# An antibody Fv against a RidA family protein

The target is a RidA family protein from Pseudomonadota, and the sequence used here may represent just one domain of it. The site is a surface of helices and their adjoining loops, with both ends of the target chain at its edge.

Target sequence: MTMPIPSNPPTVSPPVGAYSHVVQVKAGSDLFYIAGQVGLTPEGVLPASLEEQAEQAFANIARILTAEGMTAANLVKLNLYIVMGHPAATVRAARIKALGADIKAASTLVYVPQLVEPKYLVEVEAVAAR

The binder is an antibody Fv, made of VH and VL. Numbering runs sequentially along each chain and does not follow a standard antibody scheme.

Starting design: VH: QVQLQESGPGLVAPSQSLSITCTVSGFSLTSYAVNWVRQPPGKGLEWLGMIVVSGKTFYNSALKSRLSISKDNSKSQVFLKMNSLHTDDTARYYCARADYAAMAYWGQGTTVTVSS VL: DIVLTQSPASLSASVGETVTITCRASGNVYNALAWYQQKQGKSPQLLVYYTNNLLDGVPSRFSGSGSGTQYSLKINSLQPDDFGSYYCQHLNVPRTFGGGTKLEIK

The two are predicted to dock like this:
Amino acid sequence: MTMPIPSNPPTVSPPVGAYSHVVQVKAGSDLFYIAGQVGLTPEGVLPASLEEQAEQAFANIARILTAEGMTAANLVKLNLYIVMGHPAATVRAARIKALGADIKAASTLVYVPQLVEPKYLVEVEAVAAR
Amino acid sequence: QVQLQESGPGLVAPSQSLSITCTVSGFSLTSYAVNWVRQPPGKGLEWLGMIVVSGKTFYNSALKSRLSISKDNSKSQVFLKMNSLHTDDTARYYCARADYAAMAYWGQGTTVTVSS
Amino acid sequence: DIVLTQSPASLSASVGETVTITCRASGNVYNALAWYQQKQGKSPQLLVYYTNNLLDGVPSRFSGSGSGTQYSLKINSLQPDDFGSYYCQHLNVPRTFGGGTKLEIK
Repeated sequence: MTMPIPSNPPTVSPPVGAYSHVVQVKAGSDLFYIAGQVGLTPEGVLPASLEEQAEQAFANIARILTAEGMTAANLVKLNLYIVMGHPAATVRAARIKALGADIKAASTLVYVPQLVEPKYLVEVEAVAAR
Repeated sequence: QVQLQESGPGLVAPSQSLSITCTVSGFSLTSYAVNWVRQPPGKGLEWLGMIVVSGKTFYNSALKSRLSISKDNSKSQVFLKMNSLHTDDTARYYCARADYAAMAYWGQGTTVTVSS
Repeated sequence: DIVLTQSPASLSASVGETVTITCRASGNVYNALAWYQQKQGKSPQLLVYYTNNLLDGVPSRFSGSGSGTQYSLKINSLQPDDFGSYYCQHLNVPRTFGGGTKLEIK
């Protein structure tokens, strides 16, 4: 099994959060492109609050990783989309709860006006490798 | 209700092969990875390997040459085979379902004794 | 492969005491670390996953912490049901267990 290799080139200011500037995937790795996860439970229920939706979205990422024998350490890239007006700190806390605090994936977080359905408050997509 | 149950031979002679079946219920092998762990009498836990939903297998590095894990999704069964048995392979053998990569559901285990 | 070193190997304590068990990894495990309890003659039971997340139904007197190569399980206010063996495990492949800690009543 080949783990992704995170690094922070010293020519760039240090990361301001729990992520790495670069994650190298070695040749011969299996790549997993994980479609955007919203806060739907396995039963198809959407919780009302941002906190619950974010926790469920990251739990869905964790369940997908586990099904293929991976952990959060296999994450290469995370893209986080939060509806404007909602606190990013709540979403970061949910990530730590579901995936642990020592995440080294490259990460992008942006605010968006709306997701595809107005009731979705957060969406997370990911790339993983092993 | 999630259940895993191991079934094995009990007693096996050295140099022969071990085969253990893990029968699962309450979940699908197309949705969850299954791990194998053993515990020699009075000793600690040793991870043997796992089979993931796609059928890819991963093994304990020291035992890889002797281990084979496979499954039959339609029968809800996972199989462990170990070749070239030695008396040190005497242990209780467990299968376990992973949640959050950790083994949240365990079988009762089956004892295998390797003796002449 | 990552080697996990648990300390102490055995520990005696009284009901009501607080104990800490440590797990040191030979390399970074990226918080992908679990703790298990095993009572005599029983299968292991998951307590903690991803360093500090308690499995549902685990009493709040258990807590996990750590990062990088250093991890701990703390048990506050020991109860009679808490005596047994404890194992850490890192969750990256190939997975390995620590050597175990036997917690005995004093």

Every structure and outcome described here is computed, and none is measured.

At the start, CDR-H2 lies against target A67, E68 and G69, while CDR-H3 reaches target T66. VL covers target T71 to A73 and the stretch around target K97 and D102. We compare each variant with the baseline, meaning the best design so far.

## CDR-L3 and the loop at target G69

The VL V93->Q variant is predicted to gain affinity for the target. Valine rests against target M1, whereas glutamine forms a hydrogen bond with the backbone of target G69. Loops often leave backbone groups exposed, and a longer side chain ending in an amide can reach them, which plausibly explains the gain. This variant becomes the baseline.

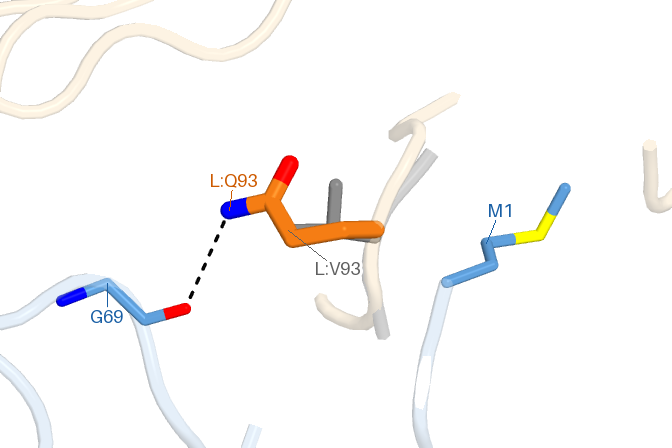
VL V93->Q near target M1 and G69, with the old side chain in gray, the new one in orange and target residues in blue. Dashes in these pictures mark polar contacts in a single prediction; the text follows the consensus of the predictions, so the two can differ.

## The edges at target R130 and D102

The VH K56->H change is modelled as neutral for binding. Lysine lies against target R130, putting two positive charges close together. Histidine, usually uncharged, keeps that packing and adds a hydrogen bond to the arginine. The chemistry looks more comfortable, yet no net benefit appears, and the baseline keeps lysine.

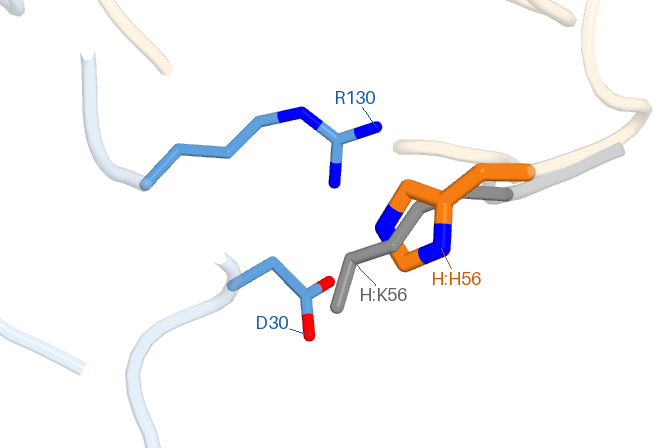
VH K56->H with target D30 and R130.

Following VL N31->R, the binder is expected to bind about as tightly as the baseline. Asparagine hydrogen-bonds to the backbone of target D102, while arginine instead lies along target G100 and D102. Elsewhere, VL N28 loses its hydrogen bond to target D102, and VL Y50 loses its contacts with target T71 and A72. The new packing may offset these losses. The mutation is not carried forward.

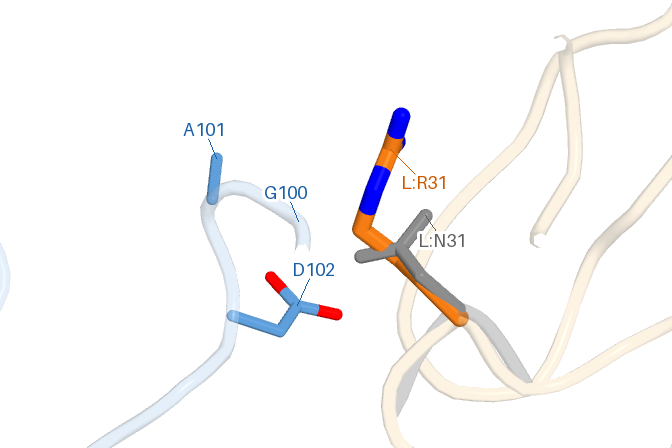
VL N31->R with target G100, A101 and D102.

Variant VH F58->W is predicted to be affinity-lowering. In the baseline, phenylalanine sits against target R130, and the larger tryptophan also reaches target M1 and G69. VL picks up some packing too, although VL N28 loses its bond to target D102. That bond also disappears in the preceding neutral variant, so the contacts do not readily explain the decline. The bulkier ring may simply fit less well, and phenylalanine stays.

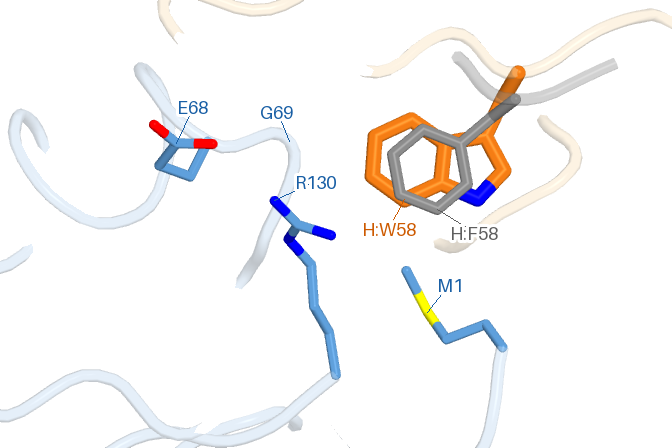
VH F58->W with target M1, E68, G69 and R130.

## The helix end at target T66 and E68

Against the target, the VH A101->Q variant is computed to perform on par with the baseline. Both residues hydrogen-bond to target T66 through their own backbone, an interaction that needs no particular side chain. Glutamine adds packing against target T66 and T71. In VL, contacts form with target L99, A101 and D102, while the bond from VL N28 is lost. The extra contact brings no clear advantage, so alanine remains.

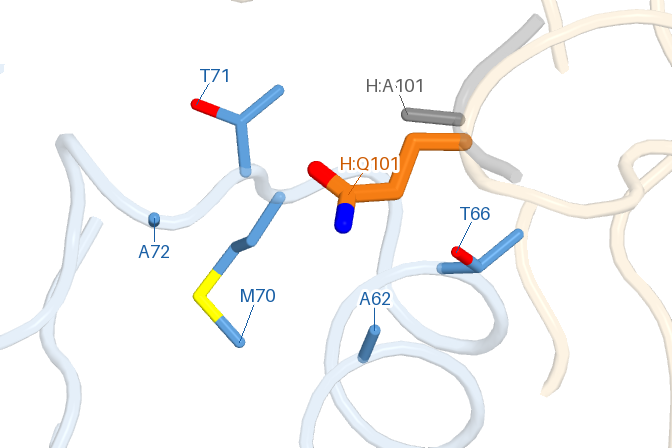
VH A101->Q with target A62, T66, M70, T71 and A72.

For the VH S54->G variant, we'd expect weaker binding than the baseline's. Serine holds target E68 through both its backbone and its hydroxyl, whereas glycine hardly meets that residue. A hydroxyl is a good donor for a carboxylate, so losing these bonds is the likely cost. Glycine may also make the loop more flexible. The baseline keeps serine.

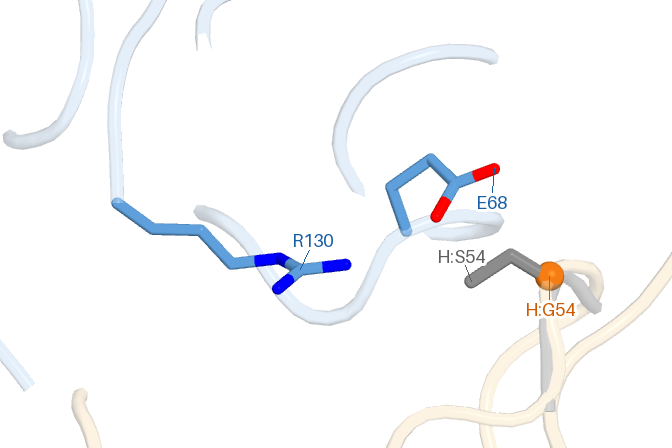
VH S54->G with target E68 and R130.

## CDR-H3 and the VL loops

The variant combining VH D99->S and VL N53->R is predicted to lose a great deal of affinity. At VH position 99, aspartate and serine both merely graze target T66. At VL position 53, arginine turns a marginal contact with target K97 into packing and a hydrogen bond to its backbone. These contacts do not account for the loss. Both mutations make the binder more positive, which could be unfavorable near target R63 and K97, but we cannot separate their effects. Neither is kept.

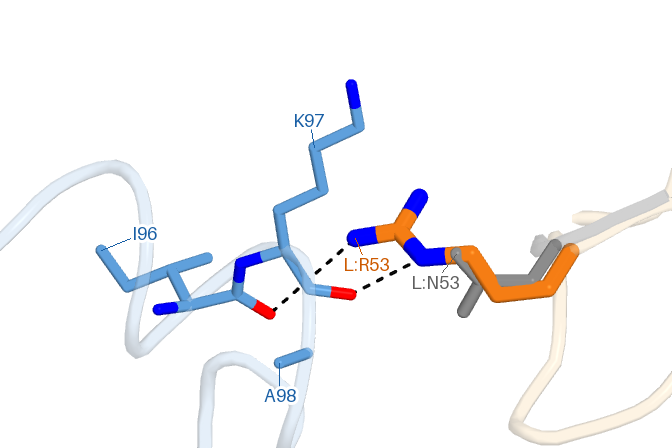
VL N53->R with target I96, K97 and A98.

Together, VL N28->D and VL L91->Q hurt predicted binding. VL N28 hydrogen-bonds to target D102, while the aspartate has no stable target contact, perhaps because the two carboxylates repel. VL position 91 only brushes target T71 with either side chain. A new hydrogen bond from VH Y32 to target R63 apparently does not compensate. Either mutation could be responsible, and the baseline is unchanged.

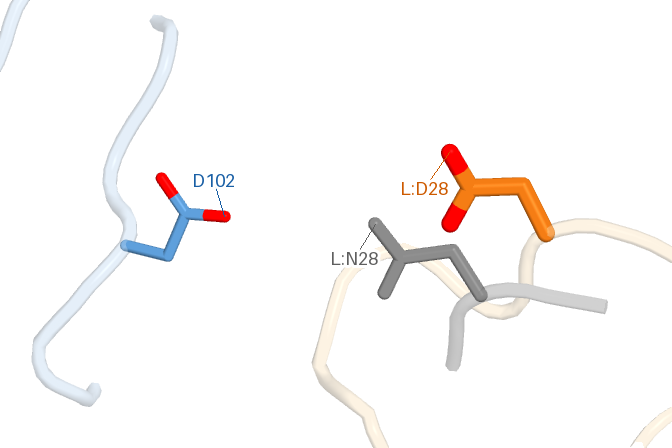
VL N28->D with target D102.

## CDR-H2 and its surroundings

Following VH S54->D and VH K56->V, the binder is expected to bind much less tightly. In the baseline, the serine bonds to target E68 and the lysine lies against target R130. The variant cannot be placed reliably on the target, so there are no new contacts to interpret. Aspartate next to target E68 would replace a donor with a like charge, a plausible problem, though the valine may also contribute. Both mutations are dropped.

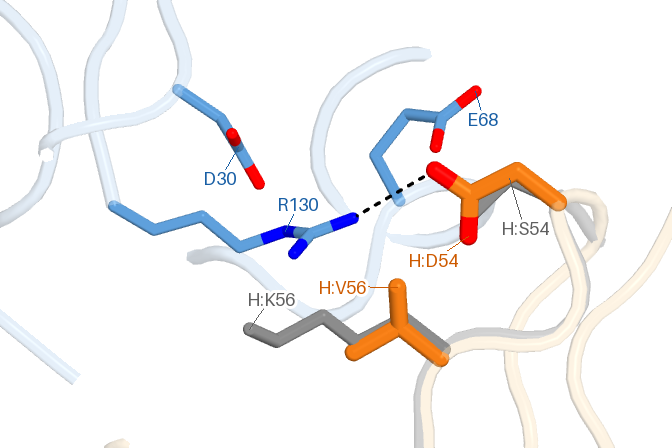
VH S54->D and VH K56->V with target D30, E68 and R130.

The variant with VH V52->T and VL L91->A is modelled as affinity-enhancing. Threonine has nearly the shape of valine, and it preserves the packing against target E68 while adding a hydrogen bond to it. VL position 91 remains at the fringe of target T71. Elsewhere, VL N31 gains a bond to the backbone of target A101, VL N53 settles against target K97, and VL Y50 shifts its packing from target T71 to L99.

The new hydroxyl may help directly, or the smaller alanine may let VL seat differently. No variant isolates either mutation, so the credit belongs to the pair, and both enter the baseline.

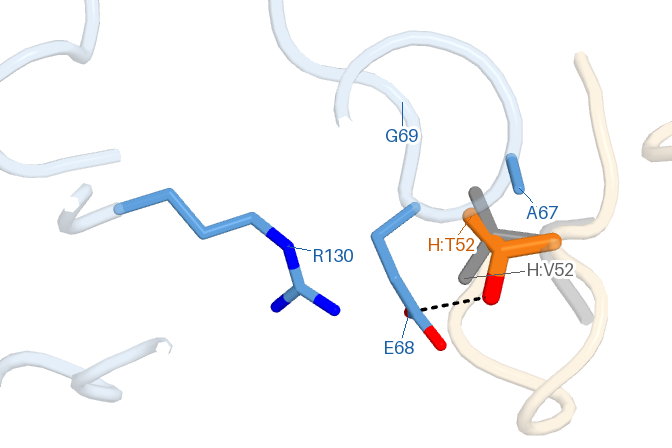
VH V52->T with target A67, E68, G69 and R130.

The variant carrying VH A33->N and VH F58->L performs far worse than the baseline in the predictions. The alanine lies just within reach of target T66 and A67, and the phenylalanine rests on target R130. With both replaced, the model finds no dependable binding arrangement. Asparagine might crowd the helix end, and leucine lacks the flat aromatic face that suits an arginine, but both explanations are conjecture. Neither mutation is retained.

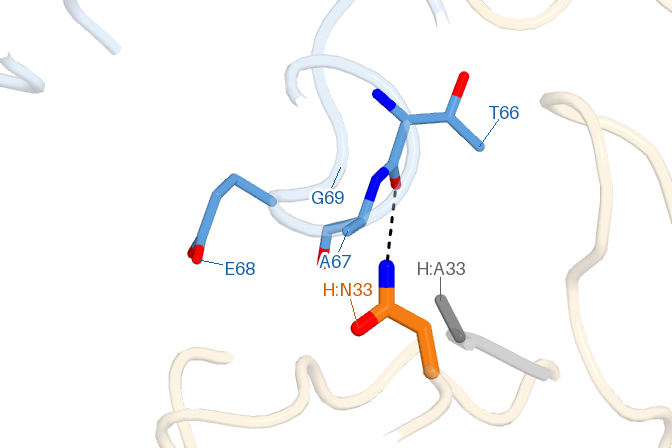
VH A33->N with target T66, A67, E68 and G69.

## CDR-H3 and the helix face at target R63

The VH Y100->L change is predicted to help binding. Tyrosine packs against target R63 alone. Leucine keeps that contact, extends it to target A59 and A62, and forms a hydrogen bond to target T66 through its own backbone. The neighboring VH D99 also comes to rest against target R63.

Alanines on a helix offer a shallow nonpolar surface. A branched aliphatic side chain probably fits this patch better than a long phenol does, letting the loop sit closer. Leucine joins the baseline.

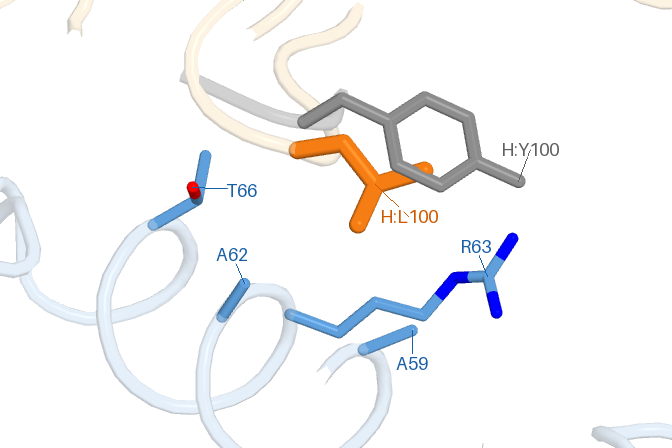
VH Y100->L with target A59, A62, R63 and T66.

## Contacts around target E68, R130 and D102

Following VH S54->H, the binder is expected to hold the target about as tightly as the baseline does. Histidine, like serine, hydrogen-bonds to target E68, although VH V53 loses its packing on that residue. Taken with the glycine result, this suggests that keeping a hydrogen-bond partner matters more here than keeping a small side chain. Serine stays.

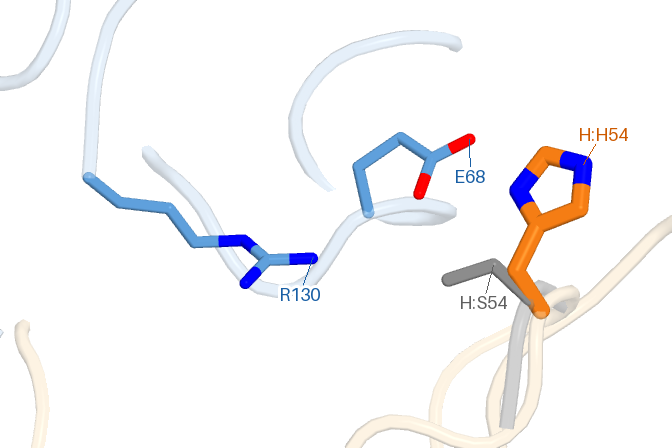
VH S54->H with target E68 and R130.

The combination of VH F58->L and VH A98->P is computed to be affinity-lowering. In this baseline phenylalanine touches both target M1 and R130, and leucine retains only the methionine contact. Proline packs more closely on target T66 than alanine does. However, VH L100 loses its backbone bond to that threonine, VH D99 its packing on target R63, and VH A33 its packing on target A67. Proline may distort CDR-H3, the missing ring may matter, or both. The pair is set aside.

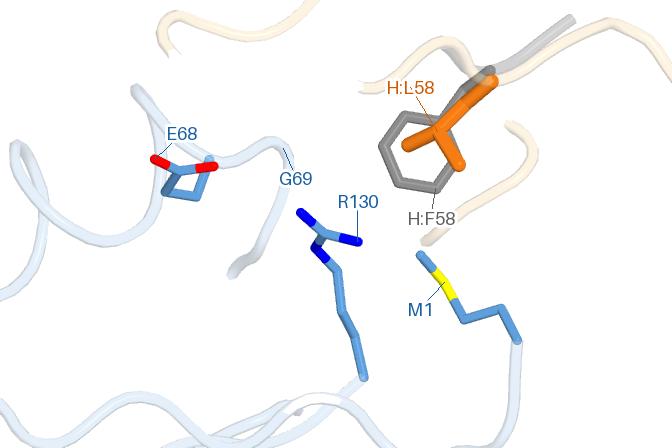
VH F58->L with target M1, E68, G69 and R130.

Against the target, the VL N31->S variant is predicted to perform on par with the baseline. Serine preserves asparagine's packing on target G100 and its hydrogen bonds to the backbone of target A101 and the side chain of target D102. It gives up the other contacts with that aspartate, and VL N53 stops packing on target K97. A small polar residue seems sufficient for this loop, but the baseline keeps asparagine.

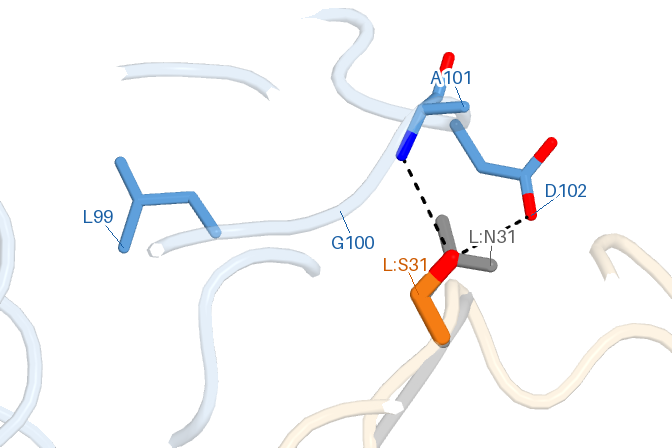
VL N31->S with target L99, G100, A101 and D102.

## CDR-H3 beside target A62 and T66

For VH A101->Q on the present baseline, we'd expect much weaker binding. Glutamine keeps alanine's backbone bond to target T66, adds hydrogen bonds to that residue and to the backbones of target A62 and M70, and touches target T71. Meanwhile VH L100 loses its packing on target A59 and A62, and VH A33 parts from target A67.

The same mutation is neutral on the earlier baseline, which among other differences has tyrosine at VH position 100. A reasonable inference is that glutamine now displaces the leucine from its patch, at a cost the new bonds cannot repay. Alanine is retained.

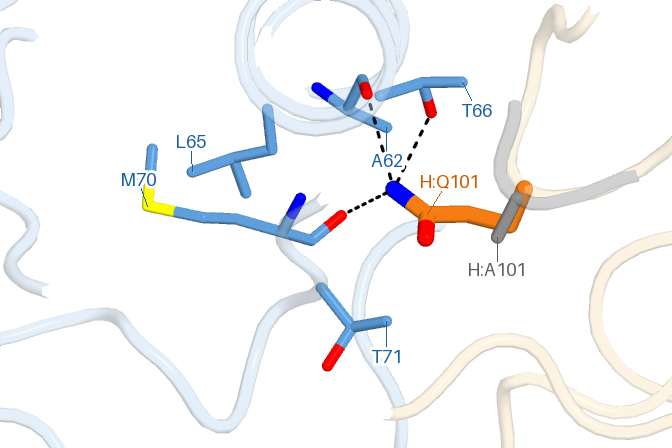
VH A101->Q with target A62, L65, T66, M70 and T71.

## The whole interface

The best design overall carries VH V52->T, VH Y100->L, VL L91->A and VL V93->Q. It is predicted to bind far better than the starting design, and its interface is modelled with confidence.

Final design: VH: QVQLQESGPGLVAPSQSLSITCTVSGFSLTSYAVNWVRQPPGKGLEWLGMITVSGKTFYNSALKSRLSISKDNSKSQVFLKMNSLHTDDTARYYCARADLAAMAYWGQGTTVTVSS VL: DIVLTQSPASLSASVGETVTITCRASGNVYNALAWYQQKQGKSPQLLVYYTNNLLDGVPSRFSGSGSGTQYSLKINSLQPDDFGSYYCQHANQPRTFGGGTKLEIK

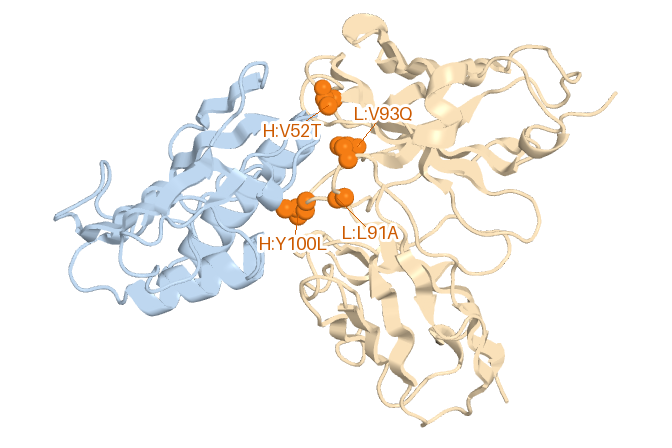
The final complex, with the target in pale blue, the binder in pale orange and side chains that differ from the start as orange spheres.

## What this target wants from a binder

On the helix face, the predictions favor leucine at VH position 100, covering target A59, A62 and R63. Beside it, VH D99 forms a salt bridge with target R63, and the small VH A101 bonds to target T66 through its backbone while apparently leaving the leucine room.

Around target E68, they favor an uncharged hydrogen-bond donor at VH position 54, either serine or histidine. Threonine at VH position 52 is supported only together with alanine at VL position 91, and the final model shows its packing on target E68 without the hydrogen bond. Against target M1 and R130, phenylalanine is the preferred residue among those tried at VH position 58.

Along the target's loops, they favor polar side chains that reach the backbone, notably VL Q93 at target G69. VL position 31 is more tolerant, accepting asparagine, serine or arginine.

The predictions disfavor glycine at VH position 54, tryptophan at VH position 58, and glutamine at VH position 101 once leucine is its neighbor. Placing acids beside target E68 or D102, or adding positive charge near target R63 and K97, also looks risky, although that evidence comes only from paired mutations. Above all, an added contact should be weighed against the contacts it displaces.